# Fitting a minibinder to a bacterial phosphoglycerate mutase

The target is a bacterial 2,3-diphosphoglycerate-dependent phosphoglycerate mutase: MGRLVLIRHGESEGNRDRVFTHTPEVPLTEAGRAQVRRAAEWIAARYRPLGIVSSPFLRARQTATVLAEWLALAVRVEEDLREQSYGELAGQPYAALRDASDYDPERYWLWRPPGGETLVEVAARAGPALDRVAAGARGNDDVVVSHGGVMMALWWHVTGEWRMGRVARNAGLVVVEHEAGGYRGATFIEDV

The starting binder has 64 residues: MYEDMTEDELFDEADRIYERALAKNRERFEKNPSIAALFRLDLAFFVLSGAPPPDLPKSIREYL

Structure prediction before any mutation:
Amino acid sequence: MGRLVLIRHGESEGNRDRVFTHTPEVPLTEAGRAQVRRAAEWIAARYRPLGIVSSPFLRARQTATVLAEWLALAVRVEEDLREQSYGELAGQPYAALRDASDYDPERYWLWRPPGGETLVEVAARAGPALDRVAAGARGNDDVVVSHGGVMMALWWHVTGEWRMGRVARNAGLVVVEHEAGGYRGATFIEDV
Amino acid sequence: MYEDMTEDELFDEADRIYERALAKNRERFEKNPSIAALFRLDLAFFVLSGAPPPDLPKSIREYL
Repeated sequence: MGRLVLIRHGESEGNRDRVFTHTPEVPLTEAGRAQVRRAAEWIAARYRPLGIVSSPFLRARQTATVLAEWLALAVRVEEDLREQSYGELAGQPYAALRDASDYDPERYWLWRPPGGETLVEVAARAGPALDRVAAGARGNDDVVVSHGGVMMALWWHVTGEWRMGRVARNAGLVVVEHEAGGYRGATFIEDV
Repeated sequence: MYEDMTEDELFDEADRIYERALAKNRERFEKNPSIAALFRLDLAFFVLSGAPPPDLPKSIREYL
């Protein structure tokens, strides 16, 4: 039984400023790096990951670098772990969500930011990416660095259930159990 | 108020609000875990957007 330790990147400048990130080049803050170091310690105490797979976005790659330094692991990039496209909301403050007239919390996975992706579309690309990571782990533990939207889509991919999804904090964790026959489940980690 | 909080502090605030809703609605939430989970996700959505309890939608406020 292997574990895929899914982690949302640490605090970025976009999160600090509460703005939808519109470019892949927004970096971590120093507080974000500190969050990741605490998460690395938590992971090292509980699991023996053999590698780190990261989203291509800078904030994820920087998160992966901090983890790699702590865990003494190599990092590779998986393009399909990139964050949900927010379309026209990119660069806007989070407060703009309060004006979203078509958002339905009962069906949050179907909401499309204008010109962006639904979480269903994210799952269509990120789910197979997670399957490749699981296969490549060959029953061992790995760390997977991605984003809030991607992790909600991956929760569904693993569990089949949108309604039990949660929004992860920066450096927040979801632990996925996997074996040769597929995934056994996912656990949202409450305190890191 | 919320304007001065970090994202982590807003998550803490959302968790405090959730715990109050849970205490008030325990039986319904325990019998309907998907209702509880969707409420918690929707609550986090609005709190992170900067909406304090008086500004939350009626669908959330009715649990408070």

The site is largely made of loops and is rich in arginine. Acidic residues on the binder's first helix pair with target R8 and R169, while its N-terminal backbone hydrogen-bonds to target R18. Its second helix lies across target Y103, P105, Y108 and the stretch from R163 to V167, ending by R98.

Every structure and binding outcome here is a computational prediction, with no experimental measurement behind it. Each design makes substitutions in the parent sequence, the best binder so far.

## Design 1

Which binds more tightly, F11→H/D42→N/K58→E or the parent sequence?

Prediction: The variant, which becomes the new parent.

On the second helix, D42 only rests against target P105. N42 also hydrogen-bonds to that residue's backbone and to target Y103, plausibly because an amide can donate hydrogen bonds where a carboxylate cannot. H11 keeps the phenylalanine's contacts with target V167 and R169 but loses A168, and position 58 stays off the interface. The three arrive together, so none can claim the gain alone.

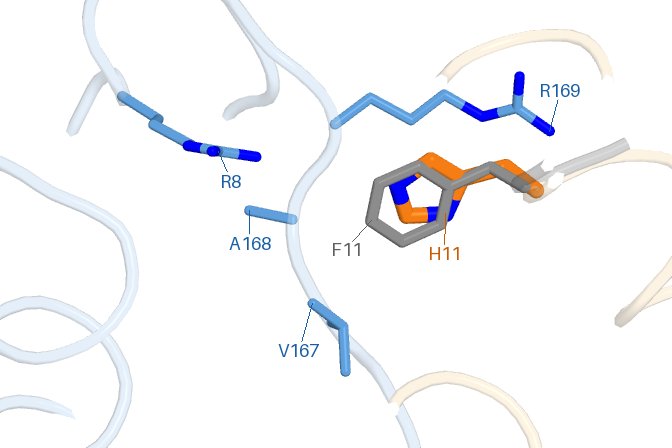
F11→H beside target R8 and V167 to R169, with the old side chain gray, the new one orange and target residues blue. These views use one predicted model apiece and draw its polar contacts as dashes; a bond that most other predictions lack is treated as absent in the text.

## Design 2

Would E3→L/S34→F/L41→N/F46→Y bind less well than the parent sequence?

Prediction: Yes, far less well.

L41 packs against target Y108 and G165, whereas polar N41 merely grazes its surroundings. Y46 loses the phenylalanine's contact with target Y103, and F34 spreads from target R163 onto E161 and M164. L3 keeps its backbone hydrogen bond. The binder shifts and its D8 loses a salt bridge to target R169. Poorer nonpolar packing along the second helix may be responsible.

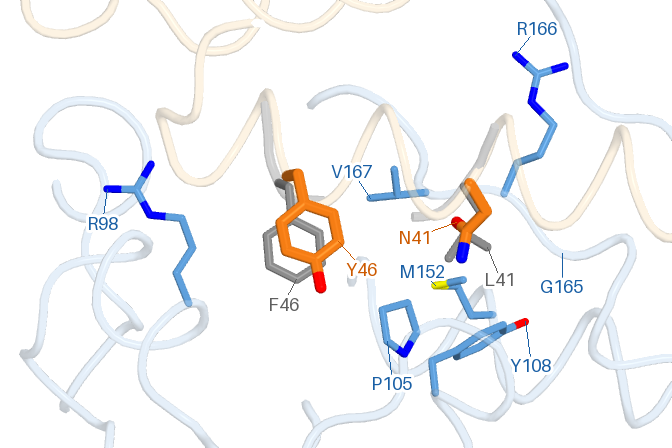
L41→N and F46→Y near target R98, Y108 and M152.

## Design 3

Is L41→V worth pursuing?

Prediction: Yes, it binds better, and it is carried forward.

Valine keeps the contact with target Y108 and trades G165 for M152. Since this is the only substitution, the gain belongs to position 41. A shorter nonpolar side chain probably lets the helix sit more comfortably against the tyrosine and methionine.

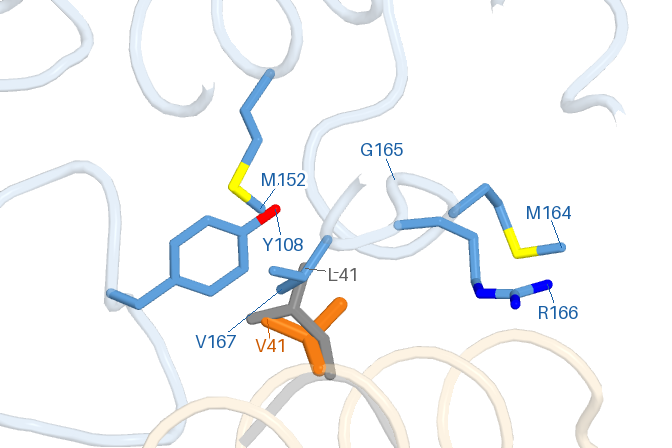
L41→V beside target Y108, M152 and G165.

## Design 4

Would ordering Y2→Q/P33→F/V41→Y/F45→I give me a better binder?

Prediction: No, a far worse one.

The variant has no reliable bound position, so only the old contacts can be read. V41 and F45 both pack against target Y108 and M152, Y2 binds target R18 through its backbone, and P33 skims target M164. Tyrosine may be too large for the space valine fills, though any of the substitutions could contribute.

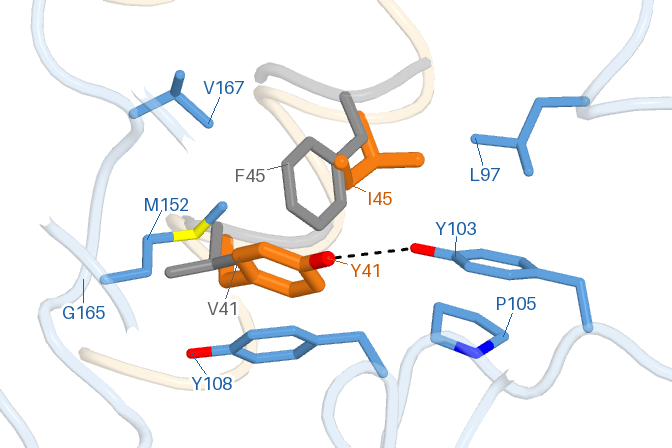
V41→Y and F45→I with target Y108, M152 and V167.

## Design 5

If I drop L10→I/A44→Q/S49→H from the panel, will I miss a better binder?

Prediction: No, binding declines steeply.

I10 still packs on target R18, and Q44 adds a hydrogen bond to the backbone of target V167. But H49 meets target F20 where serine met R98, and binder V41 and F45 both lose target M152. The larger side chains at 44 and 49 may unseat the helix, costing more than a hydrogen bond repays.

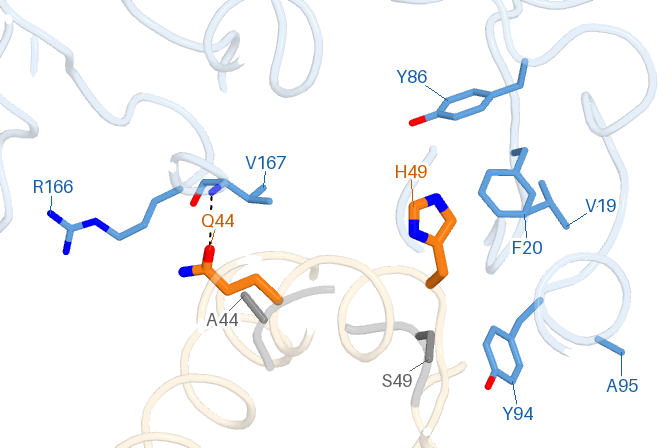
S49→H and A44→Q near target F20, Y94 and V167.

## Design 6

Suppose someone swaps in E3→V/L10→M/D15→N. Is that an upgrade?

Prediction: No, a downgrade.

Neutral N15 gives up the aspartate's salt bridge to target R169, and M10 only brushes target R18, where leucine packed. V3 retains the backbone hydrogen bond to that arginine. The lost charge pair and looser packing are both reasonable suspects.

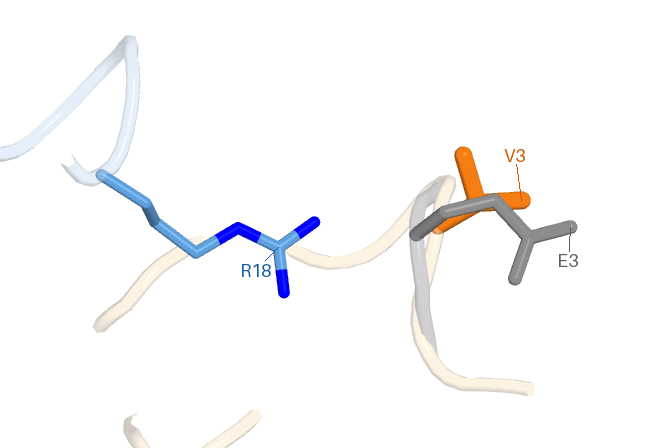
E3→V next to target R18.

## Design 7

Does D4→G/R40→N/V41→L/N42→D or the parent sequence bind more tightly?

Prediction: The parent, by a wide margin.

Two earlier substitutions are reversed: L41 loses target M152, and D42 loses the hydrogen bonds to target Y103 and P105. N40 removes a positive charge near target R166, but also the packing against it. G4, in a loop, hardly engages the target. The result fits a preference for V41 and N42, without separating their effects.

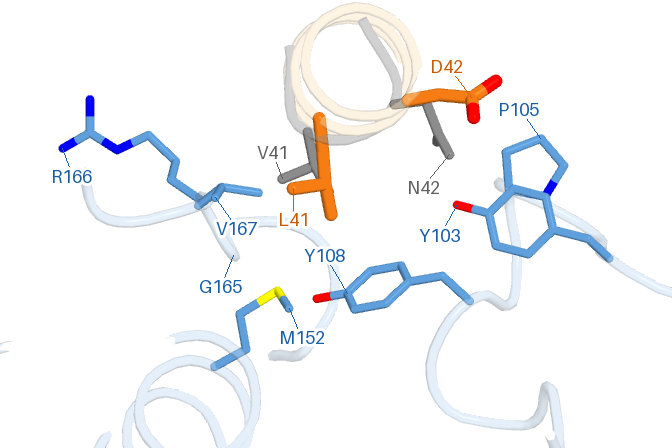
V41→L and N42→D near target Y103, P105, Y108 and M152.

## Design 8

Would A44→T/F45→I/S49→A/S59→Q bind less well than the parent sequence?

Prediction: No, it binds better and takes over as the parent.

T44 stays on target V167. I45 keeps that contact too, while giving up the phenylalanine's reach to target Y108 and M152. A49 adds target Y94 to its contact with R98, and Q59, on the third helix, packs on target P105, which serine only skimmed. Elsewhere, binder F46 gains target L97 and binder D55 pairs with target R98.

Compact side chains may let this end of the helix settle in, though the credit is shared. F45→I also appears in design 4, so a failed combination need not rule out each of its parts.

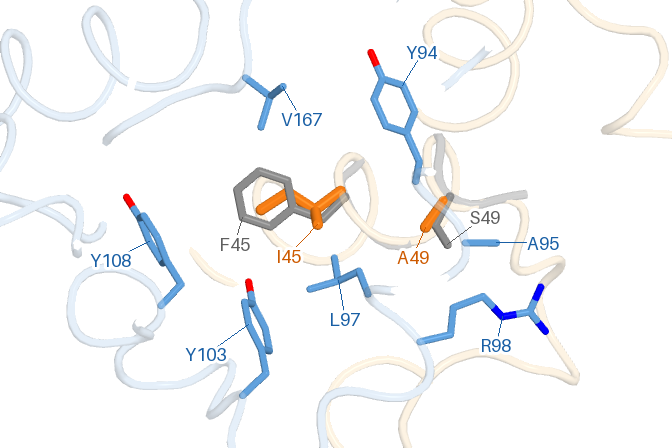
F45→I and S49→A with target Y94, R98, Y108 and V167.

## Design 9

Does Y2→D/D15→N/S34→M/L48→F merit a follow-up?

Prediction: No, it binds worse.

N15 again forfeits the salt bridge to target R169. M34 reaches beyond target R163 to E161, F48 gains packing on target Y94, and D2 keeps its backbone hydrogen bond. Meanwhile, binder L38 loses its backbone hydrogen bond to target R163, and binder I45 leaves target V167. The added bulk may displace existing contacts.

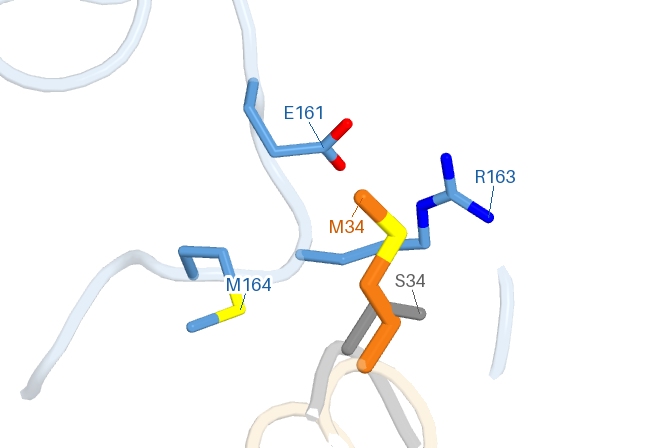
S34→M beside target E161, R163 and M164.

## Design 10

Would I get a better binder by ordering S34→K?

Prediction: No, a worse one.

Serine packs only on target R163. Lysine adds target M164 and a salt bridge to E161, but brings its positive charge close to R163. Repulsion could matter, yet uncharged phenylalanine and methionine here also appear in losing designs, so a preference for a small residue is the simpler inference.

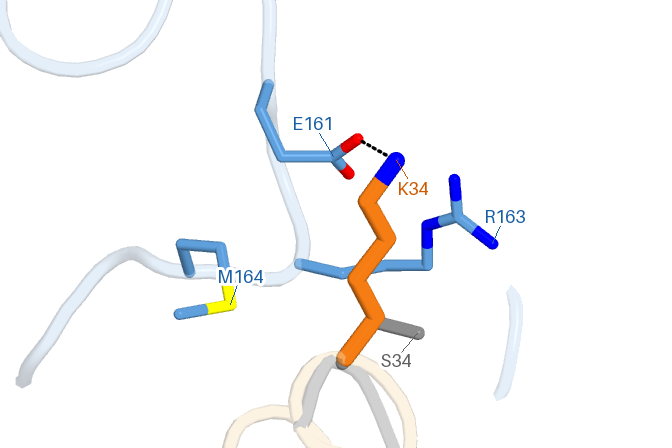
S34→K among target E161, R163 and M164.

## Design 11

I'm tempted to skip I60→L. Would I be passing up a better binder?

Prediction: No, it binds about the same, so the parent stays.

Neither isoleucine nor leucine at this third-helix position makes lasting contact with the target, and the exchange preserves size and nonpolar character.

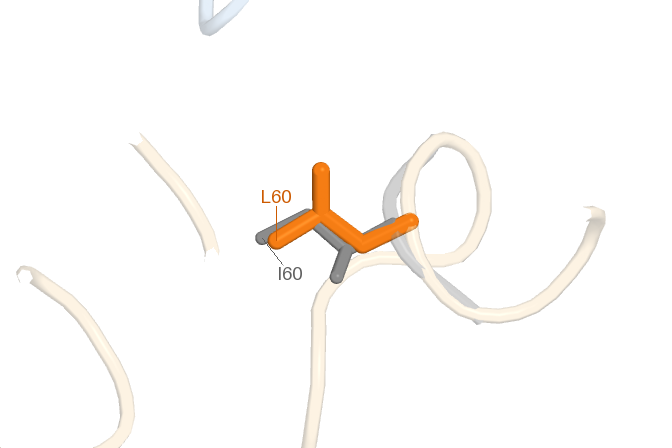
I60→L, with no target residue near enough to show.

## Design 12

Would swapping in L38→I/F46→N/D55→E be an upgrade?

Prediction: No, a large downgrade.

I38 loses target E106 and the backbone hydrogen bond to R163. N46 abandons the phenylalanine's packing on target L97, R98 and Y103. E55, although still acidic, no longer pairs with target R98. Both ends of the second helix lose support, which probably explains the size of the drop.

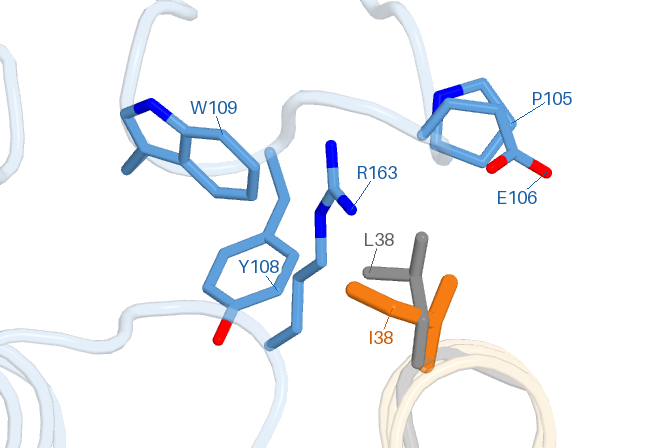
L38→I near target E106, Y108 and R163.

## Design 13

Compare P33→A with the parent sequence: which binds more tightly?

Prediction: Neither; they look equivalent, and P33 is retained.

At the start of the second helix, alanine packs on target M164, which proline only grazed, while binder A49 loses target Y94. These small changes may offset each other or simply matter little.

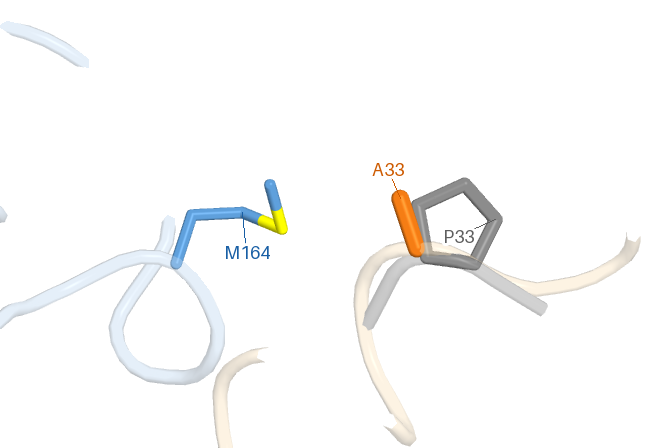
P33→A next to target M164.

## Design 14

Would D8→L/L10→H/L38→M/I45→R weaken binding?

Prediction: Yes, severely.

No dependable bound arrangement emerges. In the parent, D8 pairs with target R169, L10 packs on target R18, L38 fits against target E106, Y108 and R163, and I45 rests on target V167. Removing an acid and putting arginine at a nonpolar contact both seem ill suited to this arginine-rich site, but their effects cannot be separated from the rest.

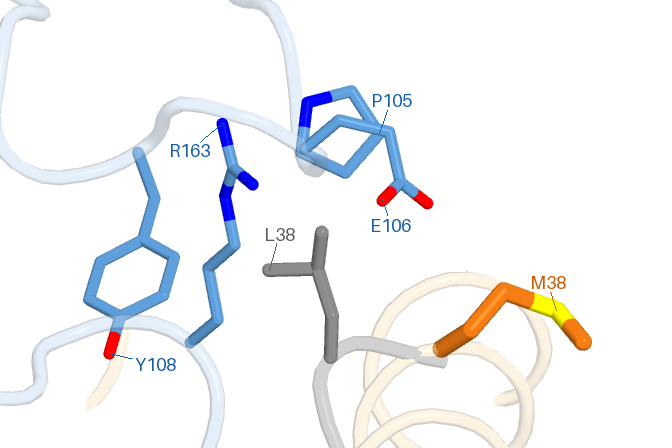
L38→M with target P105, E106, Y108 and R163.

## Design 15

Is A51→P worth taking further?

Prediction: No, it binds far worse.

In the loop after the second helix, alanine packs on target R98, while proline scarcely reaches it. Distant contacts go too: binder A37 leaves target M164, I45 leaves target V167, and L38 loses its backbone hydrogen bond. Proline restricts the backbone, so it may reshape the loop and shift the whole helix.

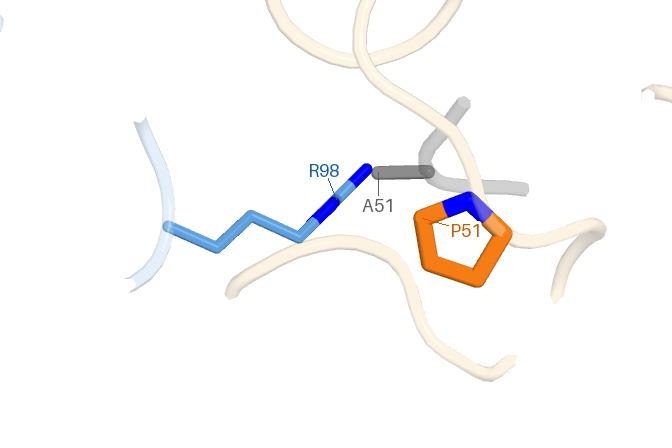
A51→P beside target R98.

## Design 16

Would ordering S34→Y/N42→Y/F46→Q/A49→M improve on what I have?

Prediction: No, it gives a worse binder.

Y42 packs on target Y103 and P105 but lacks the asparagine's hydrogen bonds. Q46 replaces broad aromatic packing with a glancing contact on target R98. Y34 extends to target E161 and M164, and M49 adds target L97. That extra reach does not appear to make up for the lost interactions.

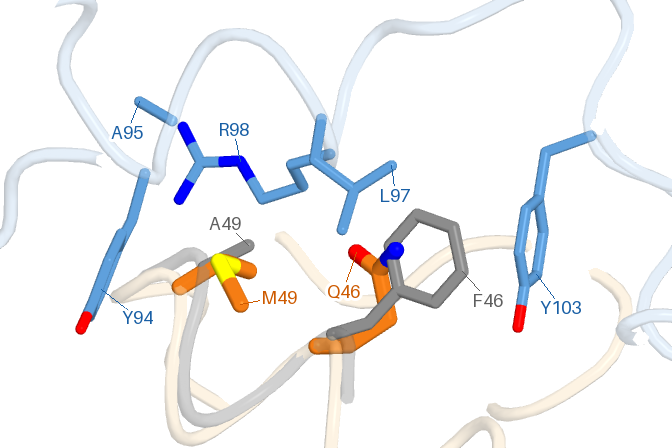
A49→M and F46→Q near target Y94, L97, R98 and Y103.

## Design 17

Would leaving K31→R off the panel cost me a better binder?

Prediction: No, binding is essentially unchanged, and the parent stands.

Position 31, on the first helix, has no steady contact with the target as either lysine or arginine, and its charge stays the same.

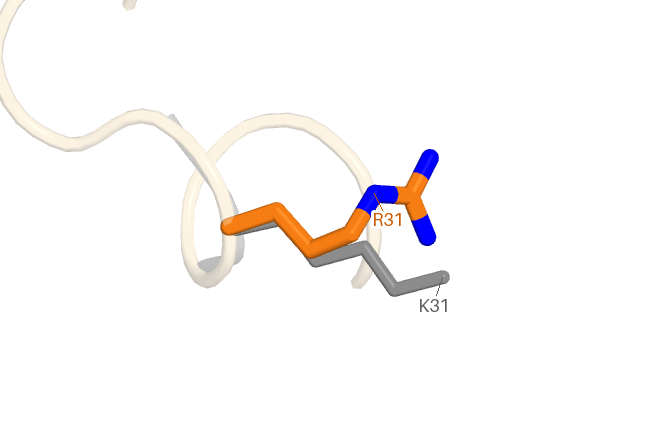
K31→R, with no target residue within drawing range.

## What this target wants

The best binder overall is design 8: MYEDMTEDELHDEADRIYERALAKNRERFEKNPSIAALFRVNLTIFVLAGAPPPDLPEQIREYL

It carries F11→H/L41→V/D42→N/A44→T/F45→I/S49→A/K58→E/S59→Q. It is predicted to bind far better than the starting sequence, with a confidently modelled interface.

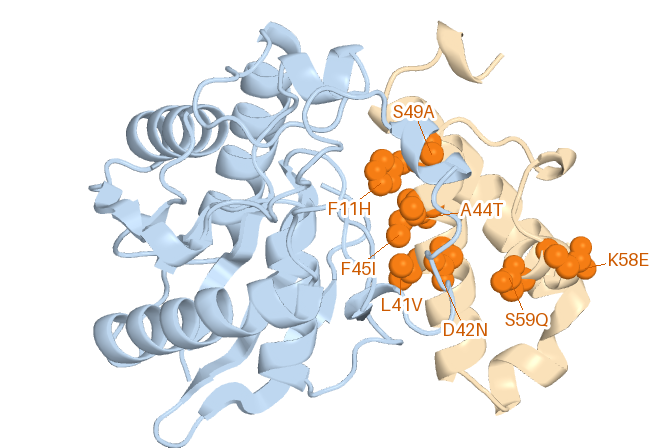
The final complex, with the target pale blue, the binder pale orange and side chains that differ from the start as orange spheres.

On the first helix, the predictions favor keeping acids: E7 for target R8, and D8, D12 and D15 for target R169. L10 packs on target R18, which binder positions 2 and 3 hold through their backbone.

On the second helix, they favor a close fit. Small, nonpolar V41 against target Y108 and M152 has the clearest support. From combined substitutions, the favored set also includes L38 by target R163, the amide of N42 for target Y103 and P105, compact T44 and I45 on target V167, and F46 across target L97, R98 and Y103. Binder A49, A51 and D55 gather around target R98.

The predictions argue against proline at 51 and lysine at 34. Less directly, they disfavor other large residues at 34, bulk at 41 or 49, replacing F46, and neutralizing the acids that face target R169. A new salt bridge or hydrogen bond does not guarantee better predicted binding, especially if the existing packing is disturbed.